# Reading a Nanobody Interface One Mutation at a Time

The target was an RRM domain-containing protein from Osteoglossocephalai; the sequence used may be one domain of it.

Target sequence: MNSNTHVIQVTNVSPSTTSEQMRTLFGFLGTIEELKLFPPDDSPLPVTSRVCFVKFLEAESVGVSQHLTNTVFVDRALIVVPFAEAKQPARVACS

Starting nanobody: QVQLVESGGGLVQAGGTLKLSCAASGSISSFFIMAWYRQAPGKQRELVASILRSGSTYYADSVKGRFTISKDNAENTLYLRMNSLKPEDTAVYYCKALDSTRRDHDVYWGQGTQVTVSS

Structure prediction before any mutation:
Amino acid sequence: MNSNTHVIQVTNVSPSTTSEQMRTLFGFLGTIEELKLFPPDDSPLPVTSRVCFVKFLEAESVGVSQHLTNTVFVDRALIVVPFAEAKQPARVACS
Amino acid sequence: QVQLVESGGGLVQAGGTLKLSCAASGSISSFFIMAWYRQAPGKQRELVASILRSGSTYYADSVKGRFTISKDNAENTLYLRMNSLKPEDTAVYYCKALDSTRRDHDVYWGQGTQVTVSS
């Protein structure tokens, strides 16, 4: 468990789900700084599921989002977990 | 389709309390999430608080500790209790719901209720 992150990974996302649908859903849980859906909306790639990453302004949103795990969205239950940020900007105290 | 109707807004002095209601025309127990948004004049609509089907809640920092979101599935109503109101809370407050159990992912908005907090 790591509640320090501002990013969630959402898996078991229906291949018919769009990035706008994901943004609508997770926008209920906080201000979204970044959202990426793989494959992207316009990909012709035939897949059985998609993966979405959402970065929230506030880390509190990560904890609340995890309560969506096992909830059916579109046609299948989402899996929402915290995701360690690959590159988190250092917070530097400026004087 | 479900309709959402807000009520309970009005004029209140700073430091006062209001309780907003959002009555749904159908069952709210299946909604994925319900939320309150607000829009002050000249500003974009912003999320105030949300409540998941599980009962878990989220609050914007600007209202945390002062506002409480809740719902009553038997009455099909979402509530926002607002304490310690500030002039900065002046806005039209909107109820929003997401029903992901349907294929078309219906998003429902209410028409809004005005809250005015005078100093």

Everything that follows, shapes and binding outcomes alike, was computed from modelled complexes of the two proteins, and none of it was measured. Residues are numbered sequentially along each chain, not by an antibody scheme.

## Round 1: S to R at position 50, S to A at position 100

The starting design was the first incumbent. Its S50, in CDR2, used its side chain to hydrogen-bond to the backbone of the target's F28. S100, in CDR3, made only slight contact with the target's F73. This round put a long, positively charged arginine at 50 and a plain methyl group at 100.

The double mutant was expected to be a weaker binder, so the incumbent stayed. The model gave no placement reliable enough to read new contacts from. A likely reason is that arginine was too large and too charged for a spot where a small serine had sat, but with two mutations made together, the blame can't be assigned.

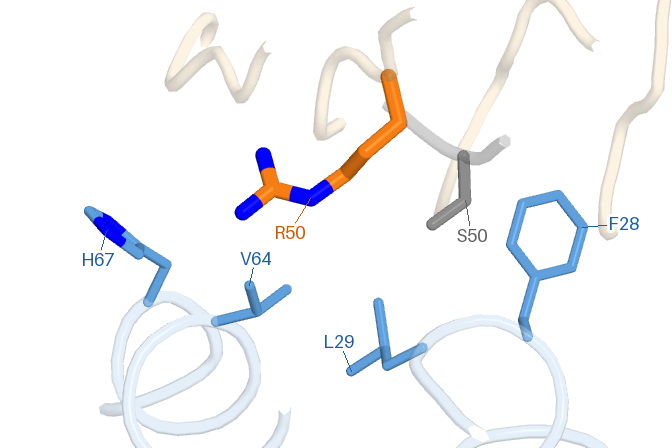
S to R at position 50, with the old side chain in gray, the new one in orange and the target's F28, L29, V64 and H67 in blue. In every panel, a dashed line is a polar contact in that particular model; the discussion ignores those that don't recur across predictions.

## Round 2: F to K at position 32, A to L at position 97

F32, in CDR1, lay against four target residues: L25, T71, V72 and F73. A97, in CDR3, only grazed the target's F28. The mutations swapped the aromatic ring at 32 for a flexible, positively charged chain, and enlarged the small side chain at 97.

This pair was a poorer predicted binder, and the incumbent held. Again no trustworthy arrangement emerged. The plausible reading is that lysine's charge was a bad exchange for an aromatic ring among largely nonpolar neighbours. The leucine at 97 was never separated from it, so its share is unknown.

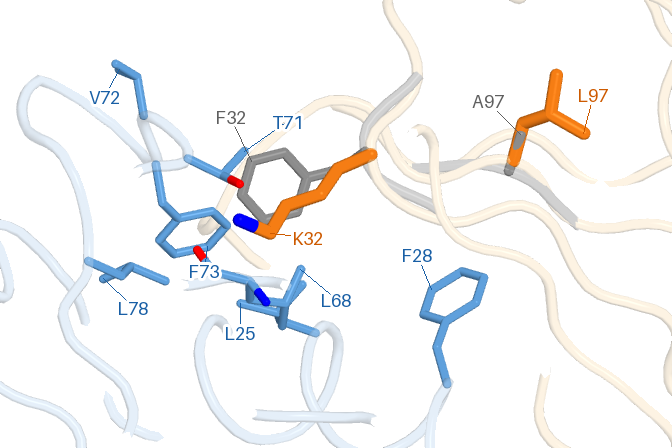
F to K at position 32 and A to L at position 97, laid onto the earlier design's pose, with the target's L25, F28, L68, T71, V72, F73 and L78.

## Round 3: R to D at position 103

R103 sits in CDR3, and in the incumbent it had no lasting contact with the target. The mutation reversed its charge, from positive to negative.

The score hardly moved: affinity was expected to be about the same, and the incumbent was kept. D103 came just close enough to graze the target's Q21. With no established contact to lose and almost none gained, a flat result is unsurprising.

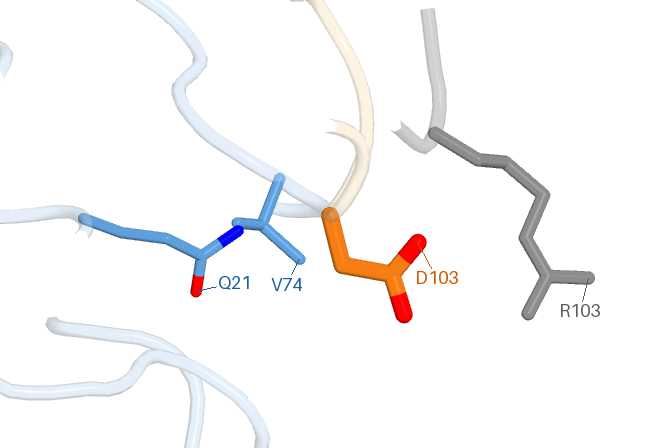
R to D at position 103, with the old binder laid onto the new pose and the target's Q21 and V74 shown.

## Round 4: L to E at position 52

L52, in CDR2, packed against the target's L29, V64, H67 and L68. Three of those four are aliphatic. The mutation placed a negatively charged glutamate there.

This variant was predicted to diminish binding by a large margin, and L52 stayed. The model no longer settled on a dependable pose. The probable cause is simple: a charged group is costly to bury against leucine and valine, and glutamate can't replace the greasy contact that was lost.

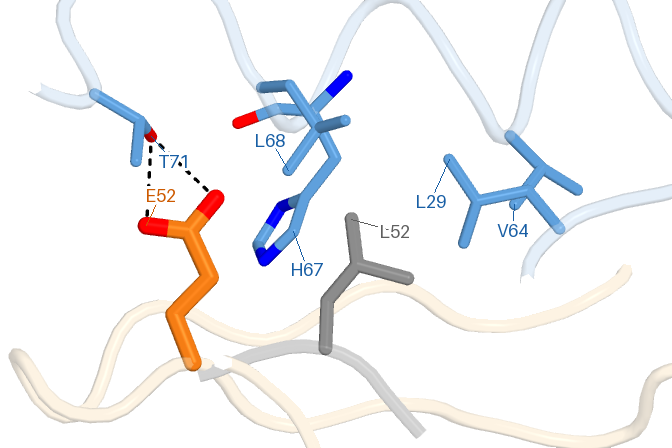
L to E at position 52, with the target's L29, V64, H67, L68 and T71.

## Round 5: L to Y at position 52, S to N at position 100

The same leucine came up again, still packed on L29, V64, H67 and L68 of the target. This time its replacement was tyrosine, which is bulky and aromatic but uncharged. Alongside it, S100, with its faint touch on the target's F73, became asparagine.

The pair was far inferior to the incumbent by the score, and neither mutation was carried forward. No interface could be read with confidence. Tyrosine's larger size and polar hydroxyl may have suited the leucine's place poorly, though this round alone couldn't separate that from the change at 100.

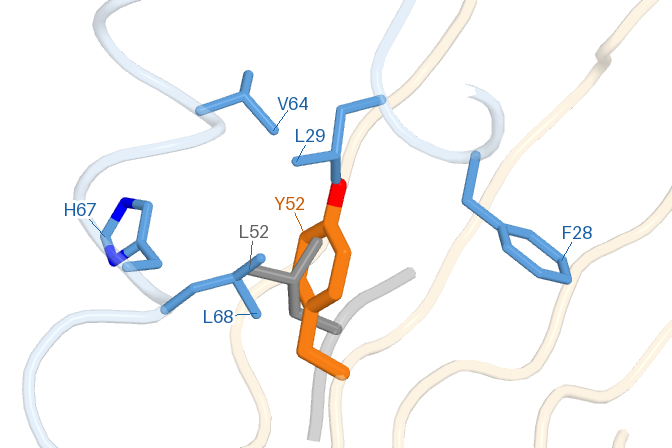
L to Y at position 52, with the target's F28, L29, V64, H67 and L68.

## Round 6: S to F at position 50, K to R at position 96

Position 50 returned, its serine still bonded through the side chain to the backbone of the target's F28. The mutation gave up that hydrogen bond for a large, nonpolar ring. In CDR3, K96, which packed on the same F28, became arginine, keeping its positive charge.

The double mutant was expected to be a much stronger binder, and it became the new incumbent with both mutations aboard. F50 now packed on the target's L29, V64, H67 and L68, while R96 kept its contact with F28. Elsewhere, the binder's D61 no longer sat close to the like-charged E60 of the target. The broad nonpolar contact made by F50 is the most visible gain, but the two mutations arrived together, so the credit remains shared.

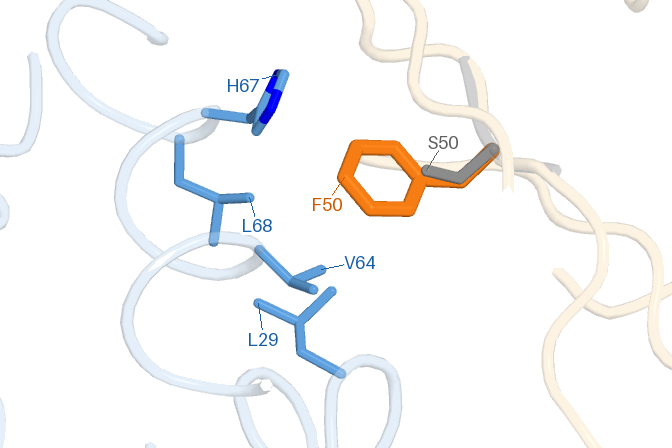
S to F at position 50, with the old binder laid onto the new pose and the target's L29, V64, H67 and L68.

## Round 7: R to D at position 103

This was the mutation from round 3, tried on a different incumbent. R103 now had something to lose: its backbone formed a hydrogen bond with the target's Q21.

This time aspartate was predicted to diminish binding, and arginine stayed. D103 had no lasting contact with the target, and the bond to Q21 was gone. That loss fits the poorer score. Why a side-chain change should cost a bond made by the backbone isn't explained by the contacts.

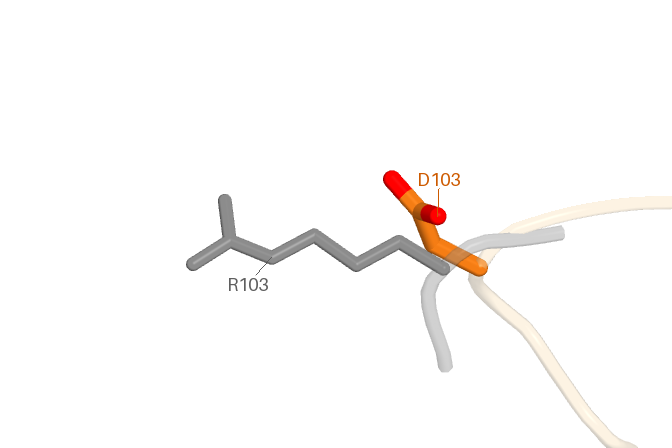
R to D at position 103, where no target residue is close enough to be drawn.

## Round 8: I to V at position 33

I33, in CDR1, packed on the target's F28. Valine is also nonpolar and branched, just one carbon smaller, so this was about as gentle as a mutation gets.

Even so, the valine variant was expected to be a far weaker binder, and I33 was retained. V33 still touched F28. The losses appeared elsewhere: F50 no longer packed on the target's L68, and the backbone bond from R103 to Q21 disappeared. Perhaps the smaller side chain filled its space less well and the neighbouring contacts loosened, but the size of the drop is more than this contact list explains.

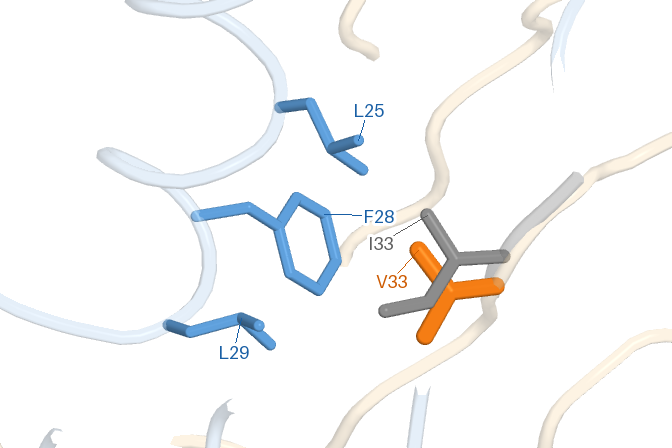
I to V at position 33, with the target's L25, F28 and L29.

## Round 9: Y to E at position 58

Y58, in CDR2, packed on the target's V64 and H67. Glutamate would remove the aromatic ring and bring in a negative charge.

The mutation was predicted to reduce affinity greatly, so the tyrosine remained. The model offered no pose firm enough to interpret. The likeliest explanation is the loss of the ring, since a shorter, charged chain is a poor substitute for an aromatic surface against valine.

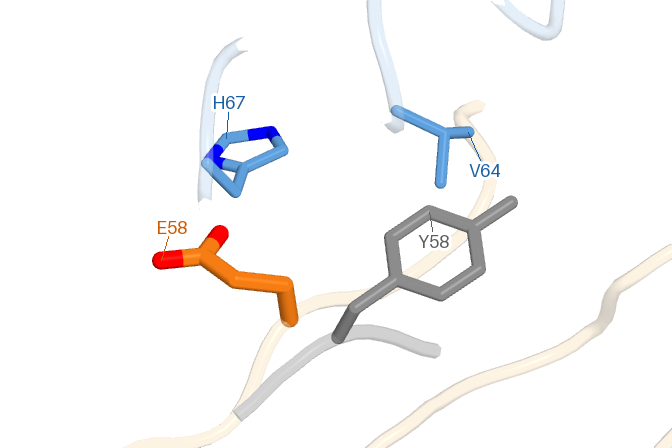
Y to E at position 58, with the target's V64 and H67.

## Round 10: F to Y at position 50

The incumbent's F50 packed on the target's L29, V64, H67 and L68. Tyrosine keeps the ring and adds one hydroxyl group, which makes this a clean test of polarity at that position.

Tyrosine was a much poorer predicted binder, and phenylalanine was kept. Y50 still packed on L29, V64 and L68, and its side chain even gained a hydrogen bond to the backbone of V64. But its contact with H67 was lost, and so was that of the binder's Y58. The hydroxyl was probably unwelcome in a largely nonpolar setting, and one new hydrogen bond didn't make up for it.

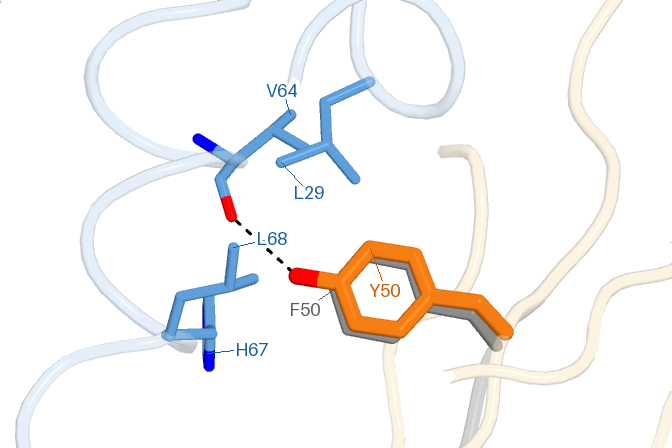
F to Y at position 50, with the target's L29, V64, H67 and L68.

## Round 11: Y to K at position 58, R to Y at position 96

Y58 again started from its contacts with the target's V64 and H67, and R96 from its packing on F28. Lysine would bring a positive charge to 58, while tyrosine would take one away from 96.

By the score, this pair was far inferior, and both original residues stayed. No reliable contacts could be read for either replacement. Losing the ring at 58 is a reasonable suspect, as it was with glutamate, but the simultaneous change at 96 prevents a firm verdict.

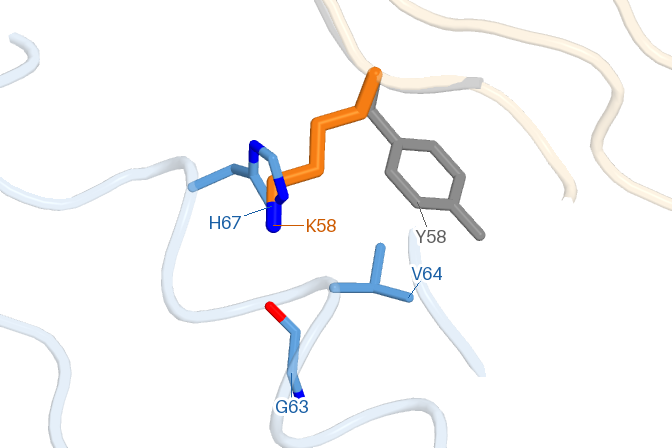
Y to K at position 58, laid onto the earlier design's pose, with the target's G63, V64 and H67.

## Round 12: F to W at position 32

F32 now packed on five target residues: L25, L68, T71, V72 and F73. Tryptophan is also aromatic, but larger. Would more surface mean more grip?

The prediction said no, and by a wide margin: the variant was expected to be a far weaker binder, and F32 held its place. W32 kept L25, L68, T71 and F73 but lost V72, and F50 lost its contact with L68. The larger ring probably didn't fit the space that phenylalanine had filled.

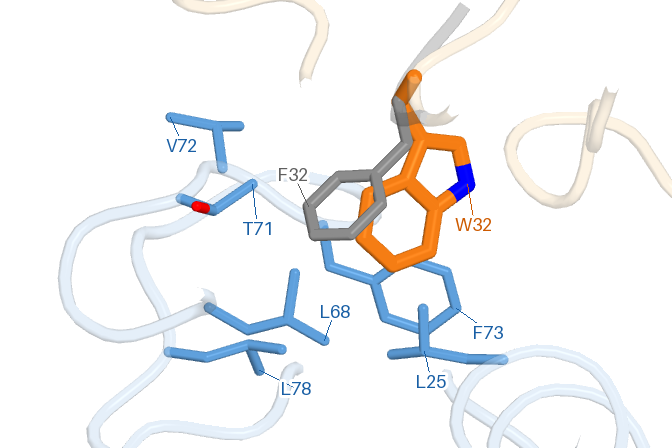
F to W at position 32, with the target's L25, L68, T71, V72, F73 and L78.

## Round 13: R to K at position 96, L to F at position 98

R96 packed on the target's F28, and its CDR3 neighbour L98 packed on L25 and F28. Lysine would preserve the charge at 96, while phenylalanine would add bulk at 98.

The combination was predicted to diminish binding, and the incumbent stood. K96 still met F28, and F98 actually touched more of the target: T24, L25, F28 and F73. The cost showed up elsewhere in CDR3, where R103 lost its backbone bond to Q21 and H105 stopped packing on Q21 and F73. The bulkier ring may have displaced those neighbours, though the lysine can't be ruled out.

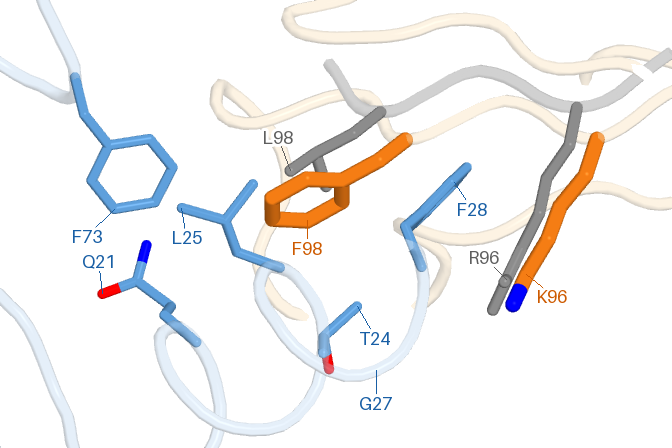
R to K at position 96 and L to F at position 98, with the target's Q21, T24, L25, G27, F28 and F73.

## Round 14: A to V at position 35

A35, in CDR1, made only marginal contact with the target's F28. Valine is still nonpolar but larger.

This variant was a better predicted binder, and valine at 35 joined the incumbent. V35 now packed properly on F28. The natural inference is that the extra nonpolar bulk gave the phenylalanine more to rest against.

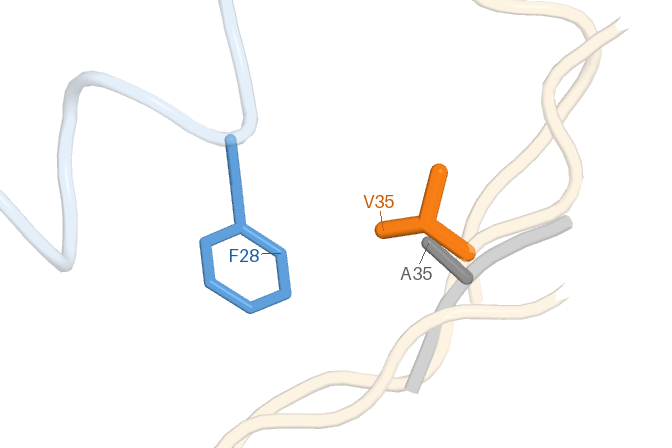
A to V at position 35, with the target's F28.

## Round 15: R to N at position 96, H to S at position 105

R96 packed on the target's F28. H105, in CDR3, hydrogen-bonded to Q21 and packed on both Q21 and F73. The replacements were both smaller, and asparagine also removed the charge at 96.

The pair was expected to reduce affinity greatly, and neither mutation was kept. N96 still packed on F28, while S105 had no lasting contact with the target. The lost histidine contacts are the obvious difference, but whether they account for so large a drop can't be settled from a double mutant.

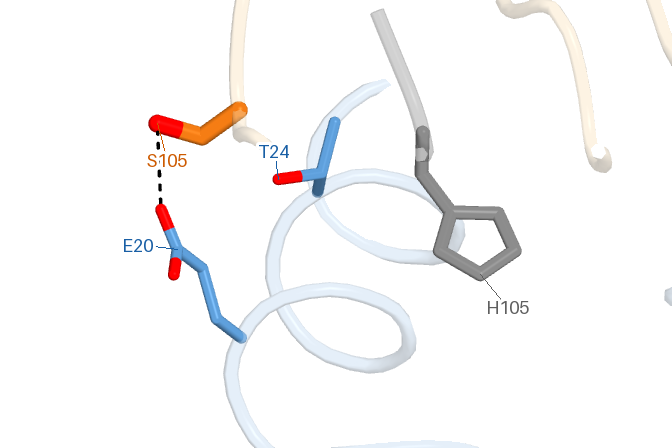
H to S at position 105, with the old binder laid onto the new pose and the target's E20 and T24.

## Round 16: L to Y at position 52

Here tyrosine at 52 was tried by itself. In this incumbent L52 packed on the target's L68 and T71, a smaller set of partners than at the start.

Tyrosine was again predicted to be much the weaker choice, and leucine stayed. No confident placement came out of the model. With no second mutation to share the blame, the drop belongs to tyrosine, whose bulk and hydroxyl probably suit this position less well than a compact, fully nonpolar side chain.

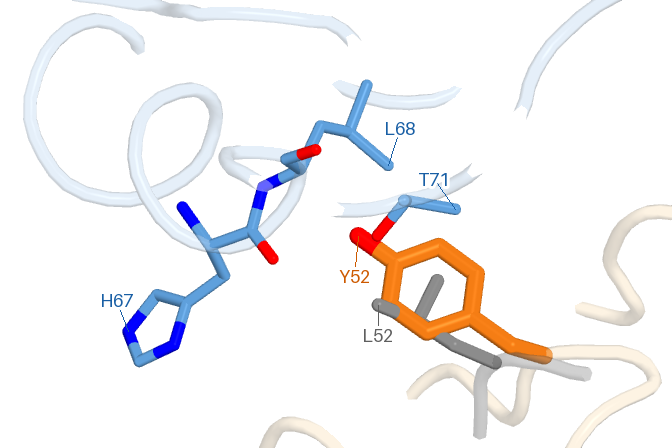
L to Y at position 52, with the target's H67, L68 and T71.

## Round 17: H to A at position 105

H105 also got a test of its own. It still had its hydrogen bond to the target's Q21 and its packing on Q21 and F73, and alanine would strip nearly all of that away.

Predicted affinity was essentially unchanged, and the histidine was kept. A105 merely brushed Q21. Apparently the histidine's contacts, though numerous on paper, contributed little to the predicted strength of this complex.

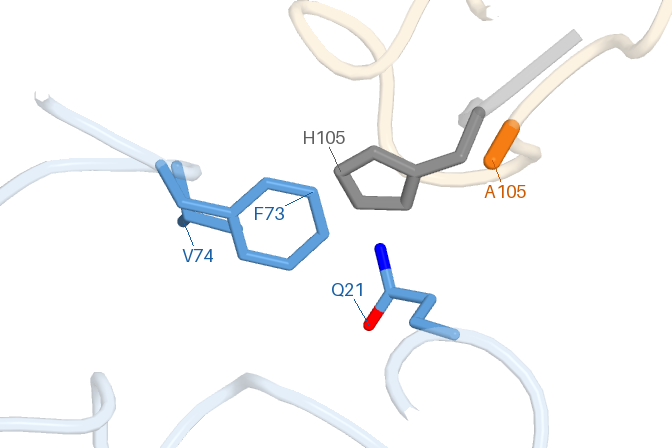
H to A at position 105, with the target's Q21, F73 and V74.

## Round 18: S to D at position 100

S100, in CDR3, now packed on the target's F73. Aspartate is somewhat larger and carries a negative charge.

The mutation was predicted to boost binding, and aspartate entered the incumbent. D100 kept its packing on F73, and its side chain added a hydrogen bond to the backbone of the target's V74. H105 lost its hydrogen bond to Q21 in the same model. The new bond is the likely source of the gain.

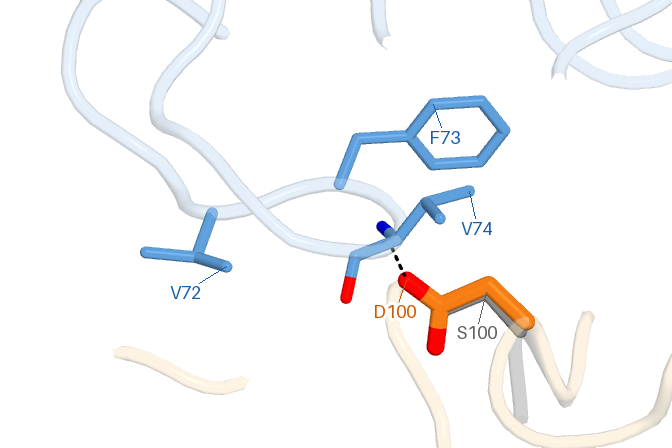
S to D at position 100, with the target's V72, F73 and V74.

## The best design

The round 18 variant finished as the overall best, and it was expected to be a far stronger binder than the starting nanobody. It carried four mutations: A to V at 35, S to F at 50, K to R at 96 and S to D at 100.

Best design: QVQLVESGGGLVQAGGTLKLSCAASGSISSFFIMVWYRQAPGKQRELVAFILRSGSTYYADSVKGRFTISKDNAENTLYLRMNSLKPEDTAVYYCRALDDTRRDHDVYWGQGTQVTVSS

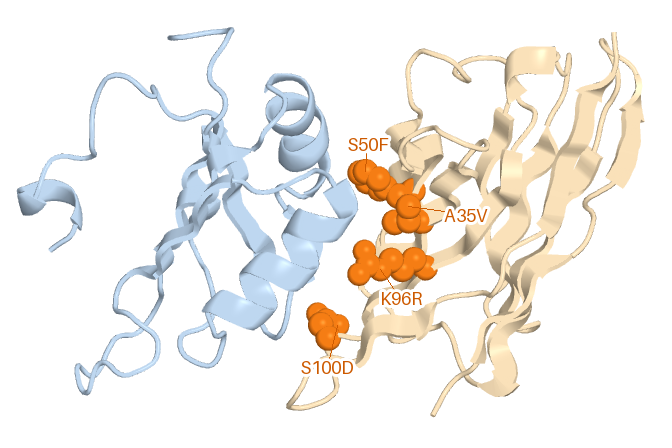
The whole final complex, with the target in pale blue, the binder in pale orange and the side chains that differ from the start as orange spheres.

## What this target wants from a binder

The predictions favor a nonpolar core that fits closely. Position 32 wants phenylalanine, which packs on the target's L25, L68, T71, V72 and F73; tryptophan was much worse there. Position 33 wants isoleucine, and position 35 favors valine over alanine, both against the target's F28. Position 52 wants leucine, since glutamate and tyrosine each failed badly there on their own. Position 58 wants its tyrosine against V64 and H67.

Position 50 favors phenylalanine, packed on L29, V64, H67 and L68. Its advantage over tyrosine was tested cleanly; its advantage over serine was not, because arginine at 96 arrived with it. Position 96 itself was never tested alone, so arginine there is a reasonable choice, not a proven one. The same caution applies to keeping leucine at 98.

Polar groups help where they find a partner. Aspartate at 100 is favored, with its side chain bonded to the backbone of V74. Arginine at 103 is worth keeping when its backbone bonds to Q21. Position 105 looks tolerant, at least of alanine.

What should a designer avoid? Charge at 52 or 58, a hydroxyl added to the ring at 50, and extra bulk at 32. Counting contacts is also a poor guide: tyrosine at 50 gained a hydrogen bond and still scored far worse, while alanine at 105 lost most of its contacts at no predicted cost. For this target, the predictions reward side chains that fit without disturbing their neighbours.